# A helical minibinder for an ArsR family regulator

## The target and its site

The target was a DNA-binding transcriptional regulator of the ArsR family from Pseudomonadota, possibly a single domain of the full protein.

Target sequence: MVDSIESSRAVGALGALAQEHRLAVFRLLVQAGPEGLAAGEVSARLGVPPSSLSFHLAQLAQAGLVSQERRSRSIIYRADLAAMNALIGYLTENCCGGIDCGVEGVACDAASEPALGAA

Its site was mostly helical and largely hydrophobic. The binder was a 75-residue miniprotein that faced it with its first and second helices.

Starting binder sequence: PSMEEVIRAIGQIGFEIMLMIMEEALRRGMKFSKSEERRYLRWEFKLLELMQGVDEEIVRRHVERFKELLDLLTN

The predicted pose of the binder on its target:
């Protein structure tokens, strides 16, 4: 059970990004870079209510797209660049940085099923 | 957002991440091997395909920066 989970994570990531507020939040965190942003800063910049934002951040974190760092009174959120890199690899048919490629010998064919636009 | 808008956003975000990684590698004094160079050229190609419909000026600036960084990382 080695890293076949990367496909599942890619599908989860796409689902997490297919909502306008979550996509905007993720883009903002990418733009903020390694310093990240506190939830209040994200709420203020995007005009998303704090209660909705906390739910969106949790969903992005659950999908592996966002990481958290606790500071004494706040949580700093950052885009998880390794996760996004893996997602891009999945979408572009490259072997995703060696995930599953050596395990089954069929991982390079895994880019055959796009998660988006299933209709 | 429409699926087309999501795909374009993923492409643009991904390109920006790729540029950030390349900038950090350059800052650390790293050089790309030939296999890394080919990998990044393939990524640029696929990300541009996802970015169809993004503002042409944004695309042009991104491509120009990519070429500059790749040149520095392979020379």
């Amino acid at each position: 059970m080695v890293d076949s989970i990367e496909s599942s994570r890619a599908v989860g990531a796409l689902g997490a990004l297919a909502q306008e507020h979550r996509l905007a939040v993720f883009r903002l965190l990418v733009q903020a870079g390694p310093e990240g942003l506190a939830a209040g800063e994200v709420s203020a910049r995007l005009g998303v209510p704090p209660s909705s934002l906390s739910f969106h951040l949790a969903q992005l974190a659950q999908a592996g797209l966002v990481s958290q760092e606790r500071r004494s009174r706040s949580i700093i959120y950052r885009a998880d660049l390794a996760a996004m890199n893996a997602l891009i690899g999945y979408l572009t048919e490259n072997c995703c940085g060696g995930i599953d490629c050596g395990v089954e010998g069929v991982a390079c064919d895994a880019a055959s099923e796009p998660a988006l636009g299933a209709a | 957002p429409s699926m087309e808008e999501v795909i374009r956003a993923i492409g643009q975000i991904g390109f920006e991440i790729m540029l950030m990684i390349m900038e950090e590698a350059l800052r650390r004094g790293m050089k790309f091997s030939k296999s890394e160079e080919r990998r990044y050229l393939r990524w640029e190609f696929k990300l541009l395909e996802l970015m169809q419909g993004v503002d042409e000026e944004i695309v042009r600036r991104h491509v120009e920066r990519f070429k500059e960084l790749l040149d520095l990382l392979t020379n």

Binder helix 1 lay across target L17, A18, L23, F26, R27, V30, L81, M84 and L91, while helix 2 met target I88 and T92. All structures and binding outcomes described here came from computation, not from experiment. Each design was compared with the baseline, the best design up to that point, beginning with the starting binder.

## Design 1: E to P at position 4

With E to P at position 4, predicted binding was essentially unchanged. Neither residue made lasting contact with the target, although the binder's placement shifted. Proline is often tolerated in the first turn of a helix, which may explain its acceptance here. The baseline kept E4.

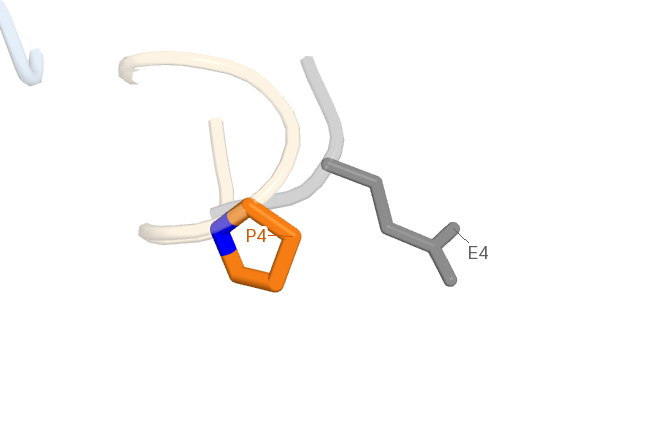
E to P at position 4, with no target residue near enough to draw; close-ups show the old side chain in gray, the new one in orange and target residues in blue. Each close-up shows one of several predicted models, with close polar atoms joined by dashes; the discussion ignores those that don't recur across predictions.

## Design 2: M to E at position 3

M to E at position 3 gave a poorer predicted binder. The methionine, early in helix 1, had no consistent target partner, yet the glutamate variant could not be placed reliably. The contacts did not explain this result, and M3 stayed.

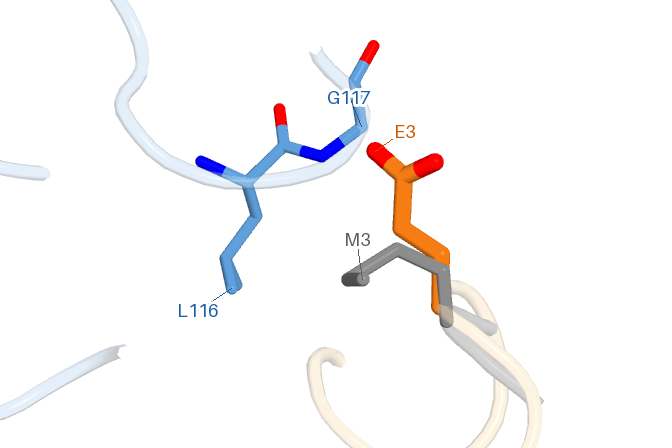
M to E at position 3, overlaid on the baseline pose, with target L116 and G117.

## Design 3: K to Q at position 46

K to Q at position 46 left predicted binding about the same. The helix 2 lysine had rested against target T92, and glutamine kept that contact while adding a hydrogen bond to it. The binder also shifted, separating its I17 from target M84, so gain and loss may have cancelled. The edit was not carried forward.

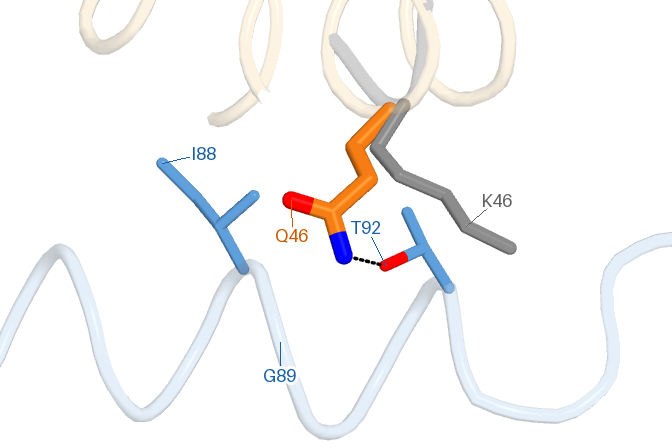
K to Q at position 46, with the old binder overlaid on the new pose beside target I88, G89 and T92.

## Design 4: G to M at position 14

The design with G to M at position 14 was predicted to bind worse. This helix 1 glycine had only grazed target M84 and I88, and with methionine no dependable binding arrangement emerged. There may have been too little room for a long side chain, and G14 was retained.

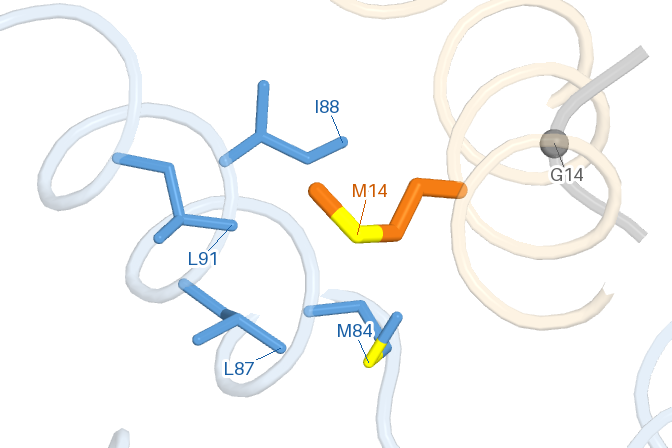
G to M at position 14, with target M84, L87, I88 and L91.

## Design 5: I to K at position 13

After I to K at position 13, predicted binding was greatly reduced. The isoleucine, on helix 1, had nestled among target F26, R27, V30 and M84, whereas the lysine variant had no reliable placement. Burying a positive charge among hydrophobic groups, next to an arginine, was probably costly. The baseline stood.

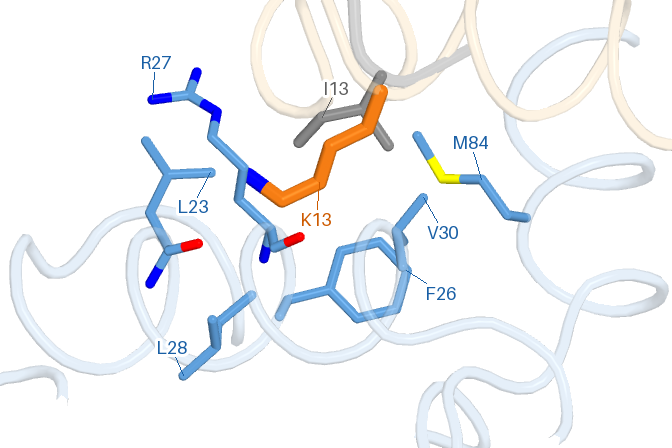
I to K at position 13, overlaid on the baseline pose, with target residues including F26, R27, V30 and M84.

## Design 6: M to Y at position 20

M to Y at position 20 made little difference to predicted binding. The helix 1 methionine had leaned on target V30; in a shifted pose, tyrosine merely brushed target P34. This suggested that the methionine's contact was dispensable, but the edit was not adopted.

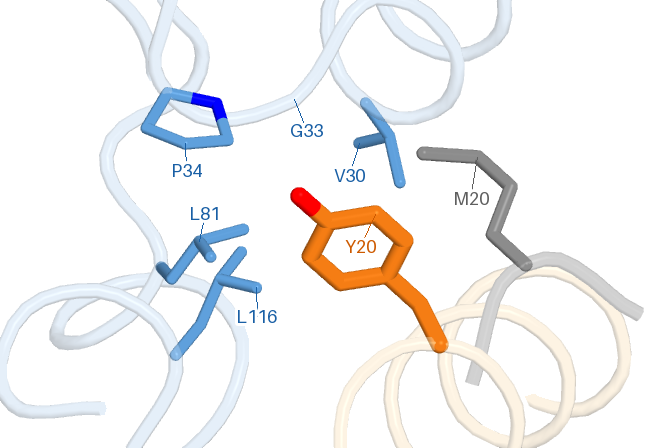
M to Y at position 20, with target V30, G33, P34, L81 and L116.

## Design 7: G to V at position 14

With G to V at position 14, the binder was predicted to bind more weakly. Glycine's light contact with target M84 and I88 gave way to an uncertain pose. Both a long side chain and a short branched one had now fared worse, suggesting that the helix needed to approach the target closely here. Glycine remained.

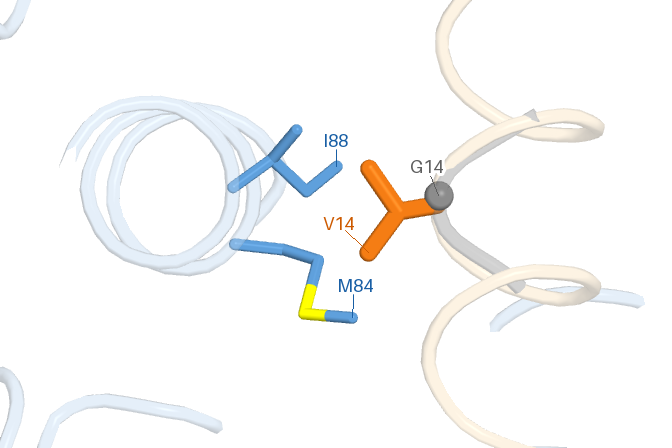
G to V at position 14, overlaid on the baseline pose, with target M84 and I88.

## Design 8: I to N at position 13

I to N at position 13 reduced predicted binding. The variant could not be positioned with confidence, and its small polar amide was probably a poor substitute for isoleucine against target F26, R27, V30 and M84. The penalty was smaller than for lysine, perhaps because asparagine is uncharged. I13 was kept.

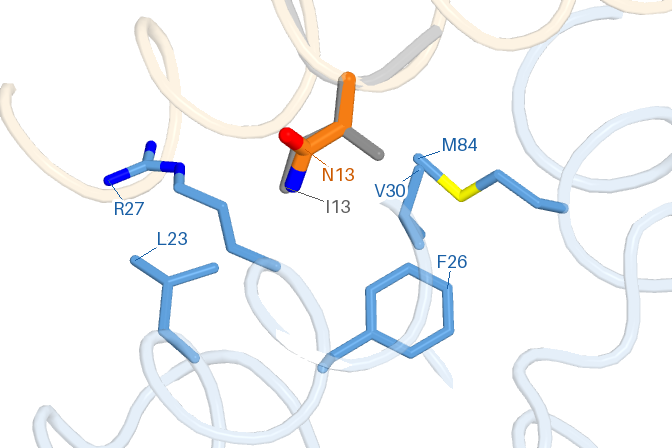
I to N at position 13, overlaid on the baseline pose, with target L23, F26, R27, V30 and M84.

## Design 9: W to F at position 43

W to F at position 43 gave a better predicted binder. The helix 2 tryptophan had only skimmed target N85, whereas phenylalanine settled against target I88 and L116. The smaller, wholly nonpolar ring probably fitted these aliphatic side chains more easily. Although the pose moved and binder I17 lost contact with target M84, this design became the baseline.

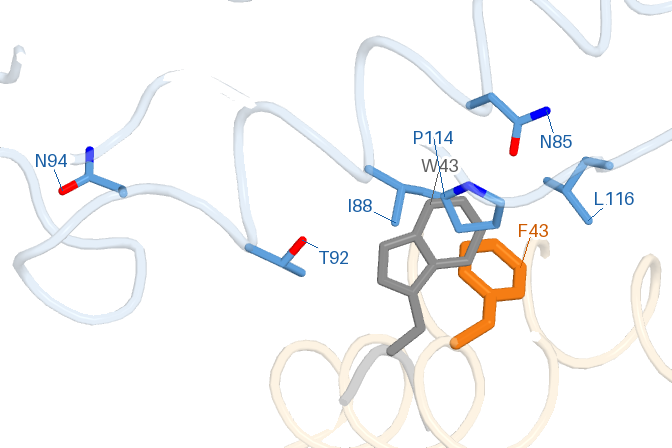
W to F at position 43, with target residues including N85, I88, P114 and L116.

## Design 10: L to S at position 50

The design with L to S at position 50 was predicted to bind far worse. In the baseline, this helix 2 leucine covered target I88, L91 and T92; with serine, no convincing complex emerged. A small hydroxyl-bearing side chain probably left that largely nonpolar patch unfilled. L50 stayed.

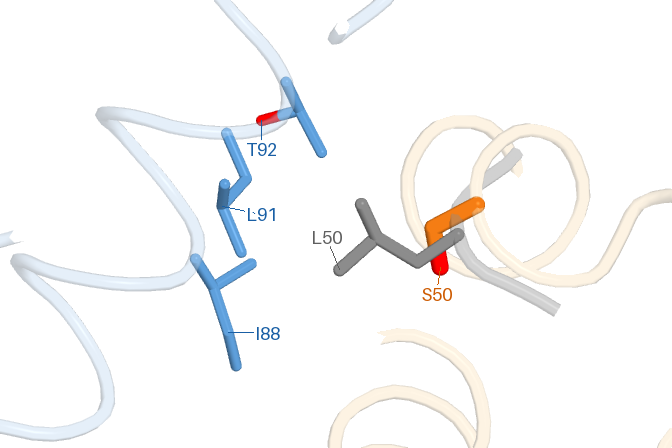
L to S at position 50, overlaid on the baseline pose, with target I88, L91 and T92.

## Design 11: M to R at position 18

After M to R at position 18, predicted binding was reduced. The helix 1 methionine had made glancing contact with target L116, while arginine found no steady partner. The binder shifted, bringing its I17 against target M84 and its M20 against target V30. These contacts did not readily explain the decline, and the edit was dropped.

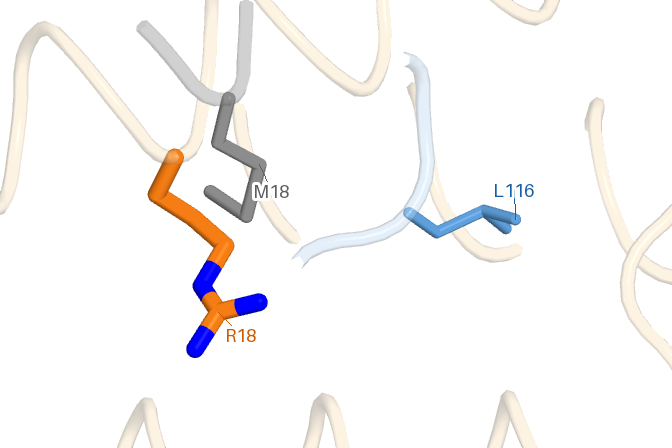
M to R at position 18, with target L116.

## Design 12: I to L at position 10

I to L at position 10 produced a poorer predicted binder. From helix 1, isoleucine had reached target L17, M84, L87 and L91, and leucine kept all but L91. In the shifted pose, binder I17 gained target M84 and binder M20 gained target V30, without making up the difference. Since the two side chains are isomers, shape probably mattered here beyond hydrophobicity. The baseline kept I10.

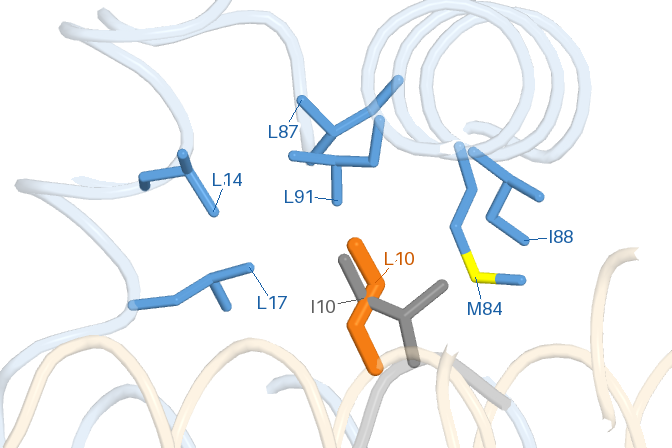
I to L at position 10, with target residues including L17, M84, L87 and L91.

## Design 13: K to H at position 46

With K to H at position 46, the design was predicted to bind more weakly. Histidine preserved lysine's contact with target T92 and added target N94 as the pose changed, so the contacts alone did not account for the result. The rigid ring may have been harder to accommodate than flexible lysine or glutamine. K46 remained.

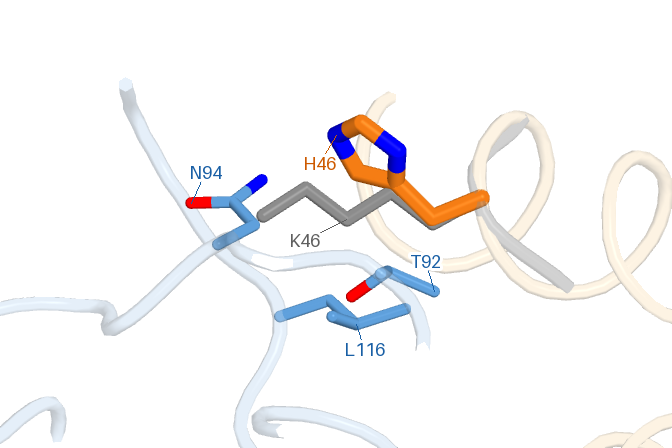
K to H at position 46, with the old binder overlaid on the new pose beside target T92, N94 and L116.

## Design 14: E to I at position 49

With E to I at position 49, the design was predicted to bind more tightly. The helix 2 glutamate had scarcely reached target T92, whereas isoleucine lay against target C95. A nonpolar side chain plausibly suited the fairly hydrophobic cysteine better than a carboxylate did. I49 joined F43 in the baseline.

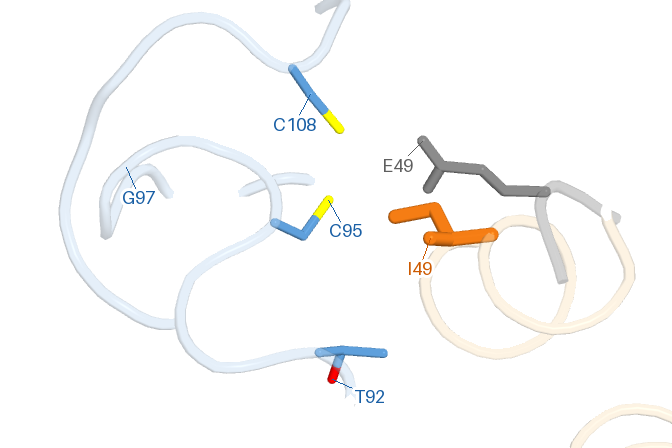
E to I at position 49, with target T92, C95, G97 and C108.

## Design 15: I to W at position 13

I to W at position 13 reduced predicted binding. Tryptophan kept target F26 and R27 but traded V30 and M84 for L23. Other contacts rearranged too: target L23 passed from binder A9 to P1, binder I10 exchanged target M84 and L91 for I88, and binder I17 gained target M84. The bulky ring probably disturbed the fit along helix 1, and it was not retained.

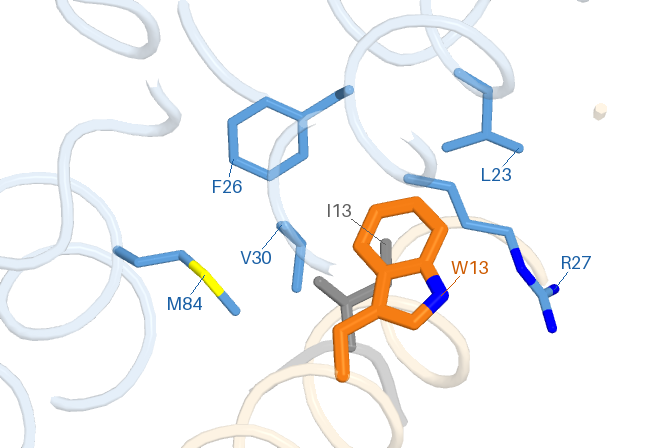
I to W at position 13, with target L23, F26, R27, V30 and M84.

## Design 16: I to N at position 17

The design with I to N at position 17 was predicted to bind far better. The helix 1 isoleucine had touched target V30 and L81, and asparagine kept both while adding M84. Elsewhere, binder I10 exchanged target M84 and L91 for I88, binder I13 lost target M84, and binder I49 gained target T92.

The contacts did not fully explain so large a gain from a polar residue among hydrophobic neighbors. Its smaller size may have let both helices seat more favorably. N17 was carried into the baseline.

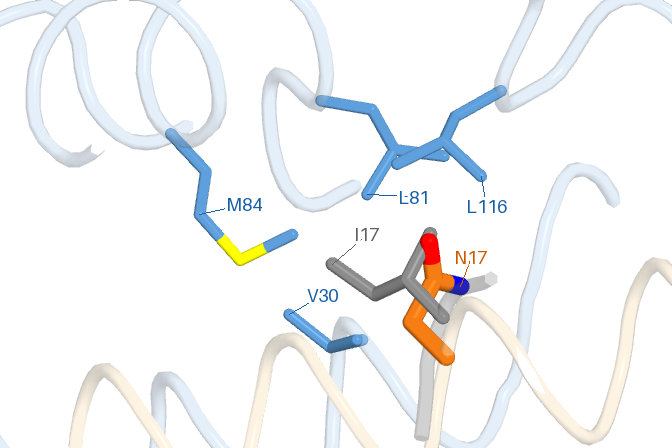
I to N at position 17, with target V30, L81, M84 and L116.

## Design 17: I to D at position 13

I to D at position 13 gave a much poorer predicted binder. Isoleucine had sat against target F26, R27 and V30, while the aspartate variant had no trustworthy pose. Any attraction to target R27 was probably outweighed by lost hydrophobic contact and the cost of stripping water from a carboxylate. The baseline was unchanged.

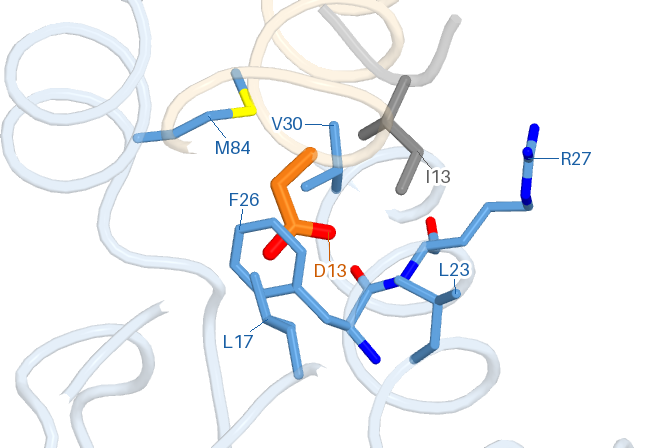
I to D at position 13, overlaid on the baseline pose, with target residues including F26, R27 and V30.

## The design with W to F at 43, E to I at 49 and I to N at 17

Design 16, which carried these three edits, ranked highest. It was predicted to bind far better than the starting binder, and its interface was modelled with confidence.

Final binder sequence: PSMEEVIRAIGQIGFENMLMIMEEALRRGMKFSKSEERRYLRFEFKLLILMQGVDEEIVRRHVERFKELLDLLTN

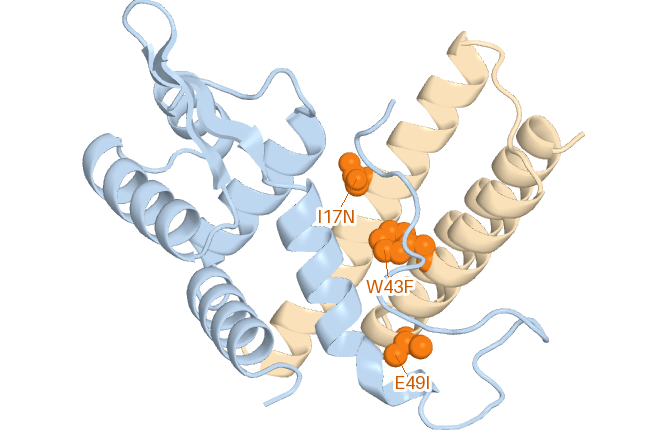
The whole final complex, with the target in pale blue, the binder in pale orange and the edited side chains N17, F43 and I49 as orange spheres.

## What this target wanted from a binder

On helix 1, the predictions favored isoleucine at position 10, against target L17, L87 and I88, and at position 13, against target F26, R27 and V30. They also favored glycine at position 14 and asparagine over isoleucine at position 17, beside target V30, L81 and M84. Binder E16 formed a salt bridge with target R27 in the final model, although no edit tested its value.

On helix 2, they favored hydrophobic side chains of fitting size: phenylalanine at position 43 against target I88 and P114, isoleucine at 49 against target T92 and C95, and leucine at 50 across target I88, L91 and T92. Position 46 accepted lysine or glutamine beside target T92.

The changes to avoid most, according to the predictions, were a charge of either sign at position 13 and a small polar serine at 50. Asparagine or tryptophan at 13, methionine or valine at 14, leucine at 10, histidine at 46, glutamate at 3 and arginine at 18 were also disfavored. Overall, the predictions favored a mostly hydrophobic face whose side chains matched the site in shape, and added bulk or extra contacts alone did not ensure improvement.